The target is a DUF2147 domain-containing protein from Brumimicrobium.

Target sequence: MNNALLILMLSFFSFVSHTQTVEGIWQTFSESGELQSDVKLYVKNGKLYGKMLKFYNSKANQNDKKCLKCKGERKNQPLVGLTFMNGLSKSGDEWEGDEVLLDPENGKEYDGKIWLINENKLAMRGYLGWLYETQYWKRKQ

Starting nanobody (VHH), numbered sequentially along the chain: DVQLQASGGGSVQAGGSLRLSCVASQNTSIFGRVGWYRQVPGSQRERVALIDGDKTYYAGSVEGRFTISRDNAKNSIYLQMNNLKPEDSAVYYCRALSREAYWGQGTQVTVSS

All structures and binding outcomes here are computed predictions, not assay measurements.

Trial 1 changes Phe31 to Val and Arg95 to Tyr in the starting nanobody, and the pair is predicted to weaken binding. Originally, Phe31 in CDR1 only grazes target Trp130, while Arg95 in CDR3 forms salt bridges with target Asp98 and Asp111. The variant has no reliable binding pose, so its contacts are unknown. Losing a positive charge beside these aspartates is a plausible cause, though either mutation could contribute. The starting design remains the template, meaning the best design so far, on which the next trial is built.

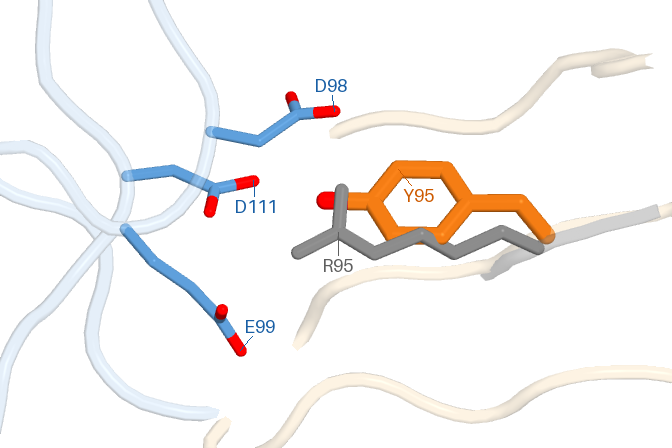
Arg95 to Tyr, overlaid on the template's pose, with the old side chain in gray, the new one in orange, and target Asp98, Glu99 and Asp111 in blue. The close-ups each come from a single predicted structure, whose polar contacts are dashed; the discussion ignores those that don't recur across predictions.

Trial 2 changes Phe31 to Ser alone and gives a predicted loss. This variant cannot be placed on the target with confidence either. The phenylalanine's marginal contact with target Trp130 does not explain the result, although the ring may help to shape CDR1. Phe31 stays.

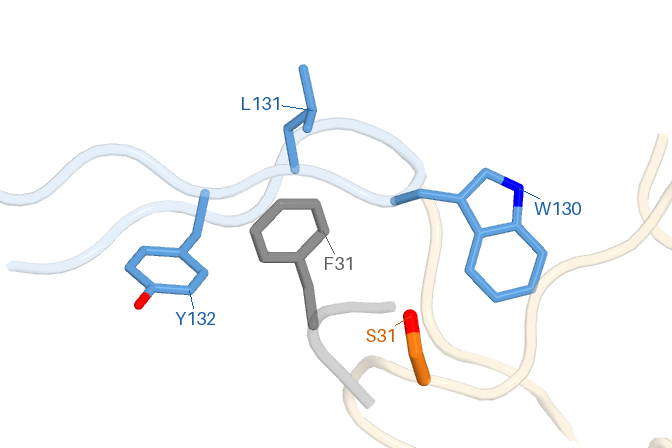
Phe31 to Ser, overlaid on the template's pose, near target Trp130, Leu131 and Tyr132.

Trial 3 combines Phe31 to Leu with Asp52 to Met, which is expected to reduce affinity. In the template, Asp52 of CDR2 pairs with target Lys113 and both hydrogen-bonds to and rests against target Tyr127. Methionine has no carboxylate for those polar interactions, and no dependable pose emerges. Since replacing Phe31 alone is also unfavorable in trial 2, the loss cannot be assigned to position 52. Neither mutation is kept.

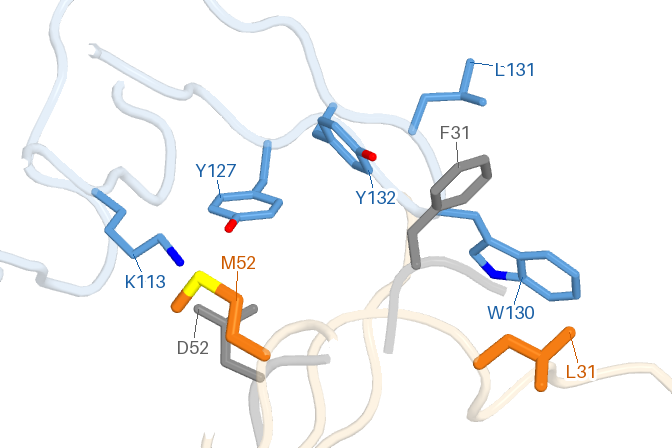
Asp52 to Met and Phe31 to Leu, with target Lys113, Tyr127, Trp130, Leu131 and Tyr132.

Trial 4 introduces Gly32 to Leu and Ala101 to Ile, for a large predicted gain. Gly32 in CDR1 has no consistent contact with the target, whereas the leucine packs against target Tyr127, Trp130 and Leu131. In CDR3, Ala101 hardly reaches target Glu99, and the isoleucine settles against it. Elsewhere, binder Arg99 gains contact with target Trp130, and binder Leu97 loses contact with target Gly129. Covering an aromatic and aliphatic patch with a hydrophobic side chain is a likely source of the gain, but the two mutations are not tested separately. Both enter the template.

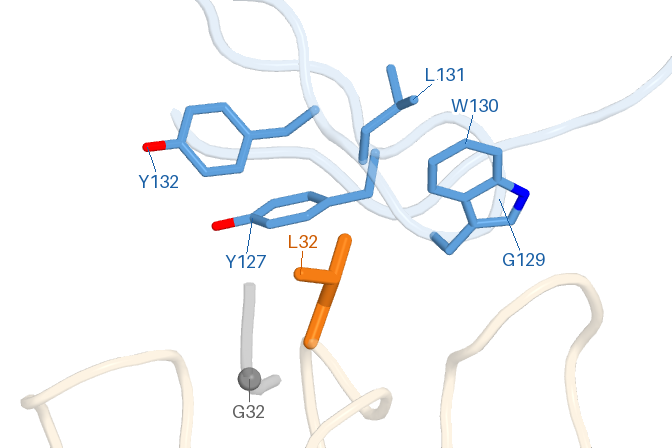
Gly32 to Leu, with target Tyr127, Gly129, Trp130, Leu131 and Tyr132.

In trial 5, Lys55 to Arg and Arg99 to Lys together are predicted to strengthen binding. Lys55 in CDR2 forms a salt bridge with target Glu94. The arginine keeps that bridge, lies against the glutamate and also pairs with target Asp93. Binder position 99 rests on target Trp130 with either side chain. The visible change is thus at position 55, where a broad guanidinium group can span neighboring carboxylates, though Lys99 may contribute too. Both mutations are carried forward.

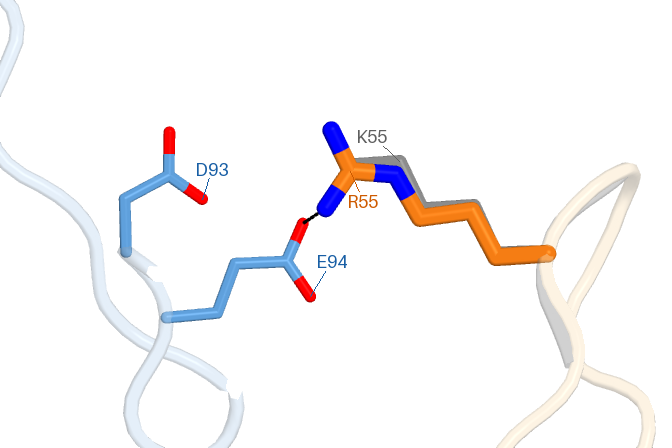
Lys55 to Arg, beside target Asp93 and Glu94.

Trial 6 changes Leu32 to Ile and Lys99 to Arg, and the result is a predicted loss. Ile32 still meets target Tyr127 but no longer reaches target Trp130 or Leu131, while Arg99 lies against that tryptophan as the lysine does. Isoleucine branches closer to the backbone than leucine, so shape may matter here as well as hydrophobicity. A cost from Arg99 cannot be excluded. The template is unchanged.

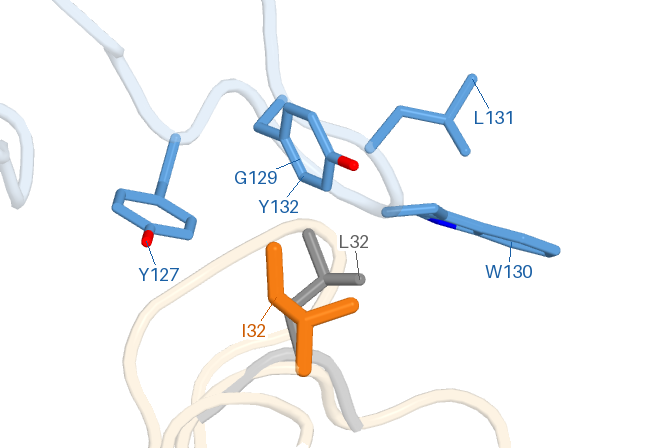
Leu32 to Ile, with target Tyr127, Trp130, Leu131 and their neighbors.

Trial 7, Tyr57 to His with Arg95 to Lys, is expected to reduce affinity. Tyr57 in CDR2 sits against target Ser91 and Glu96 and hydrogen-bonds to target Glu94. Histidine preserves the packing but bonds to Ser91 instead, and binder Asp52 now lies close to the like-charged target Glu94. Lys95 holds the salt bridge to target Asp98 but gives up the arginine's packing there and its bridge to target Asp111. Either mutation could leave this acidic surface less well matched, and both are dropped.

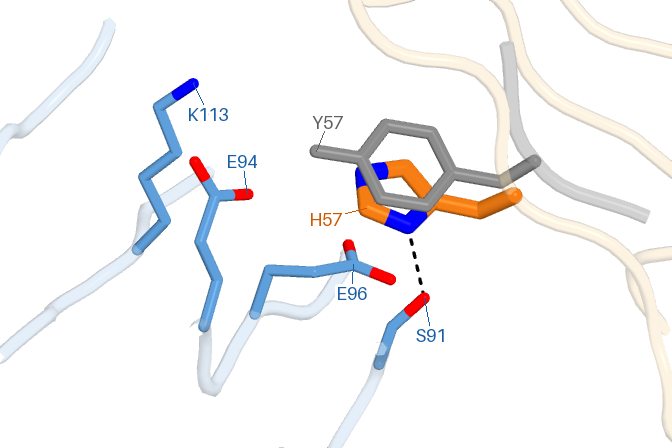
Tyr57 to His, with target Ser91, Glu94, Glu96 and Lys113.

Trial 8 changes Leu50 to Gly and leaves predicted binding about the same. This CDR2 leucine only brushes target Glu96, and the glycine makes no lasting contact, so there appears to be little direct interaction to lose. The template keeps Leu50.

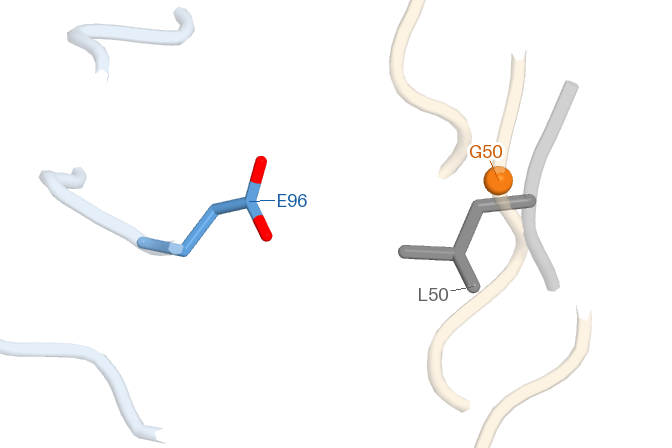
Leu50 to Gly, near target Glu96.

Trial 9 pairs Ser98 to Tyr with Ile101 to Phe, both in CDR3, and is predicted to weaken binding greatly. Ser98 hydrogen-bonds to target Trp130, and the tyrosine trades that bond for packing on the same residue. Phe101 retains the contact with target Glu99 and extends to target Asp111, while binder Leu97 loses its own contact with that aspartate. The larger rings may crowd the loop, and the missing hydrogen bond may add to the cost. Neither is adopted.

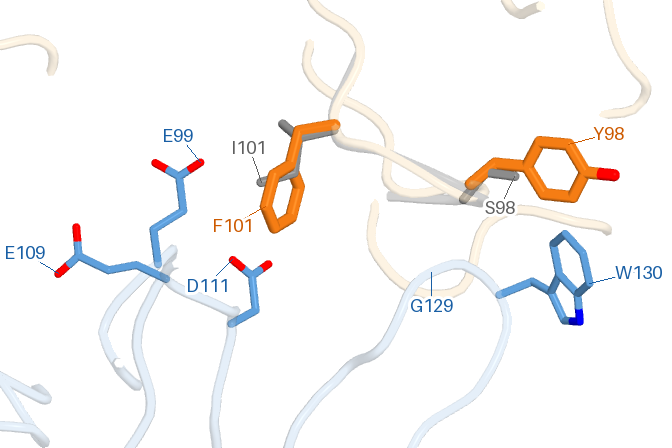
Ile101 to Phe and Ser98 to Tyr, with target Glu99, Glu109, Asp111, Gly129 and Trp130.

In trial 10, Arg33 to Leu produces a large predicted loss. Arg33 in CDR1 forms salt bridges with target Glu96, Asp98 and Asp111 and lies against target Asp111 and Tyr127. With leucine, the nanobody has no trustworthy placement. This single mutation suggests that the arginine anchors the binder in the acidic cluster, whose charge a shorter, neutral side chain cannot offset. Arg33 is retained.

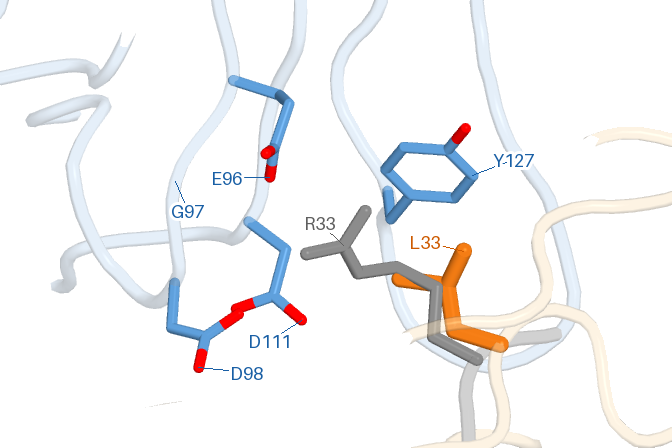
Arg33 to Leu, with target Glu96, Gly97, Asp98, Asp111 and Tyr127.

Trial 11 changes Tyr57 to Lys, which is expected to enhance affinity. The lysine keeps the packing against target Ser91 and Glu96, replaces the hydrogen bond to target Glu94 with a salt bridge, and hydrogen-bonds to both the side chain and backbone of Ser91. A flexible, positively charged side chain seems to suit this polar, acidic spot better than a ring. Binder Asp52 comes close to target Glu94, but any repulsion is apparently outweighed. Lys57 joins the template.

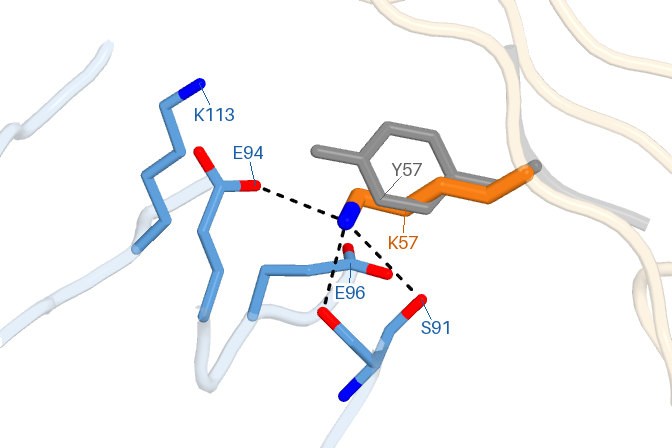
Tyr57 to Lys, with target Ser91, Glu94, Glu96 and Lys113.

Trial 12 changes Ile30 to Ser and Leu32 to Tyr, and predicted binding weakens sharply. In the template, Ile30 of CDR1 rests on target Trp130, and Leu32 covers target Tyr127, Trp130 and Leu131. The variant's pose is too uncertain to read contacts from. Serine removes hydrophobic surface and tyrosine may be too bulky for the leucine's place, but their effects cannot be separated. Both are discarded.

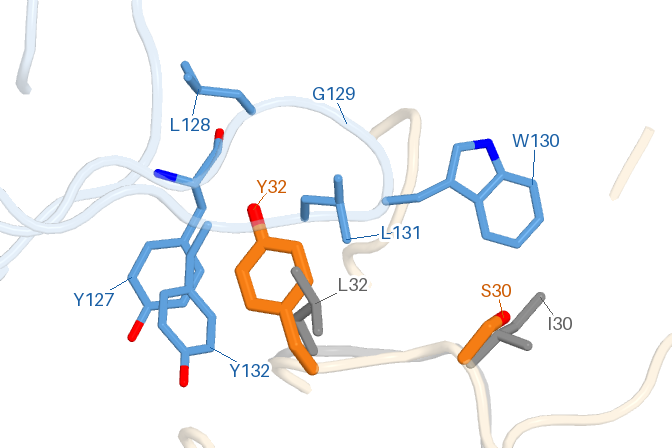
Leu32 to Tyr and Ile30 to Ser, overlaid on the template's pose, with target Tyr127 through Tyr132.

Trial 13, Leu32 to Phe with Asp52 to Gln, is expected to reduce affinity substantially. Again there is no reliable pose. A rigid ring may fit the target's hydrophobic patch poorly, which would agree with trial 12, although neither trial isolates position 32. Glutamine would relieve the like-charge approach to target Glu94, but it cannot reproduce the aspartate's salt bridge to target Lys113. The template keeps Leu32 and Asp52.

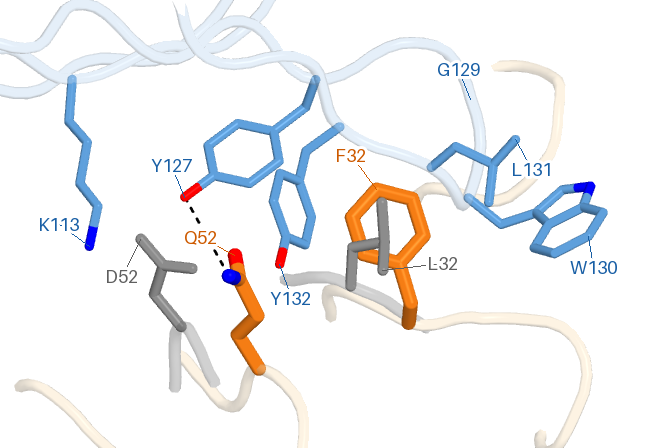
Leu32 to Phe and Asp52 to Gln, with target Lys113, Tyr127, Trp130, Leu131 and their neighbors.

In trial 14, Leu50 to Val is predicted to weaken binding. The leucine's faint contact with target Glu96 disappears, and binder Lys57 loses its hydrogen bonds to target Ser91. Smaller size alone is an unlikely explanation, because glycine is tolerated in trial 8, albeit with tyrosine at position 57. The effect may be indirect, with valine altering how Lys57 is positioned. Leu50 stays.

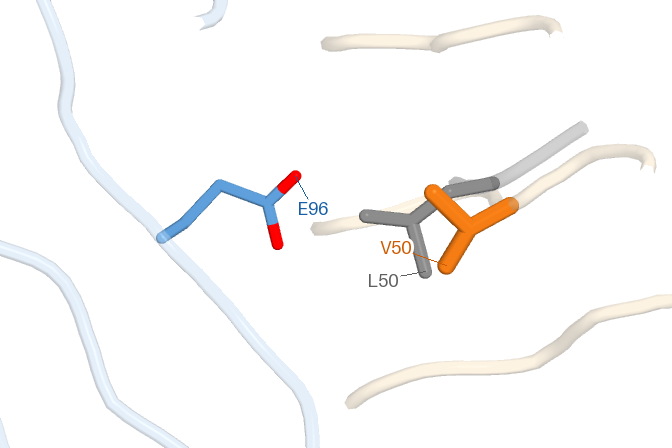
Leu50 to Val, near target Glu96.

Trial 15 changes Arg55 to His, with a predicted loss. The arginine bridges target Asp93 and Glu94, whereas histidine makes no stable contact with the target, probably because it is shorter and mostly uncharged at neutral pH. Binder Asp52 no longer sits close to target Glu94, but that relief does not appear to compensate. Arg55 remains in the template.

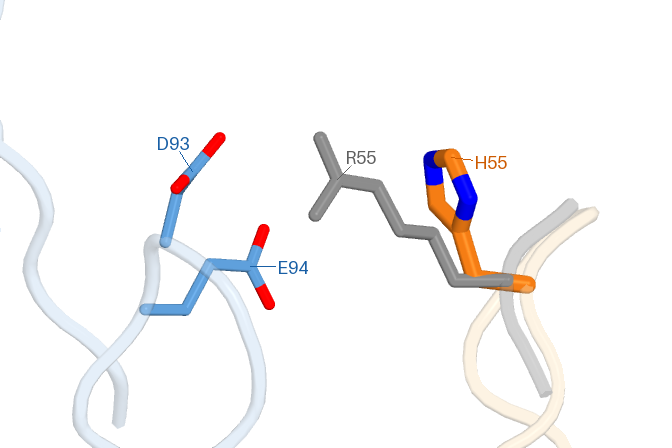
Arg55 to His, beside target Asp93 and Glu94.

Trial 16 combines Lys57 to Tyr with Lys99 to Arg and is expected to reduce affinity. Tyr57 lacks the hydrogen bonds to target Ser91 and offers target Glu94 a hydrogen bond in place of a salt bridge, although the close approach of binder Asp52 to that glutamate also disappears. Position 99 stays against target Trp130. Trial 11 isolates the opposite change at position 57, so losing Lys57 probably explains at least part of the result. Neither mutation is kept.

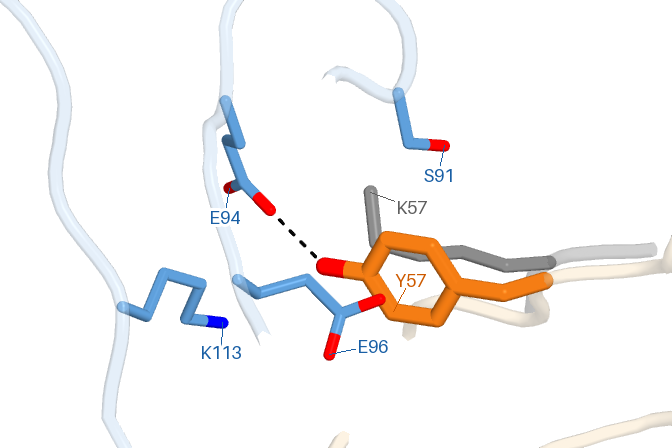
Lys57 to Tyr, with target Ser91, Glu94, Glu96 and Lys113.

The best design overall is the template from trial 11, carrying Gly32 to Leu, Lys55 to Arg, Tyr57 to Lys, Arg99 to Lys and Ala101 to Ile. It shows a large predicted gain over the starting nanobody, and confidence in its modelled interface is moderate.

Final sequence: DVQLQASGGGSVQAGGSLRLSCVASQNTSIFLRVGWYRQVPGSQRERVALIDGDRTKYAGSVEGRFTISRDNAKNSIYLQMNNLKPEDSAVYYCRALSKEIYWGQGTQVTVSS

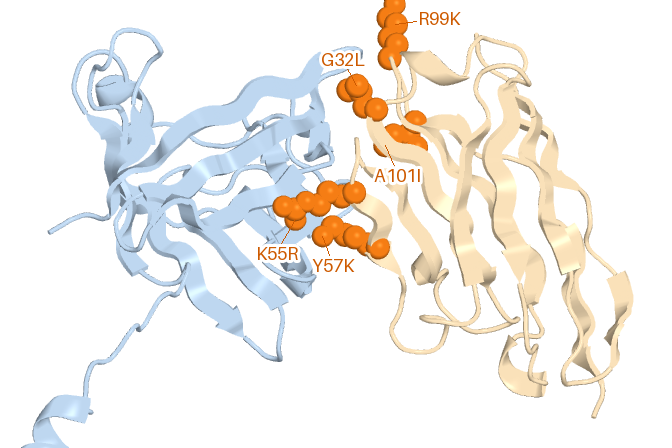
The whole final complex, with the target in pale blue, the binder in pale orange and the side chains that differ from the start as orange spheres.

The predictions favor a binder that meets the target's acidic surface with long, positively charged side chains. Binder Arg33 has the clearest support as an anchor, engaging target Glu96, Asp98 and Asp111. Binder Arg95 and the framework residues Arg47 and Tyr37 share that cluster, though the framework pair is untested. In CDR2, arginine is favored at position 55 to span target Asp93 and Glu94, and lysine at position 57 to link target Ser91 and Glu94. Binder Asp52 supplies the opposite charge for target Lys113, but it is never varied alone.

At the target's Tyr127, Trp130 and Leu131 patch, the predictions favor aliphatic packing from binder Leu32, with Ile30 alongside. In the favored CDR3, Leu97 rests on target Asp111 and Tyr127, Lys99 on target Trp130, and Ile101 on target Glu99. Single mutations argue against giving up the positive charge at binder positions 33, 55 or 57, and against serine at 31 or valine at 50, even though those last two positions hardly meet the target. Paired mutations, with less certainty about the cause, argue against isoleucine or an aromatic ring at 32, serine at 30, rings at 98 and 101, and replacing Asp52 or Arg95.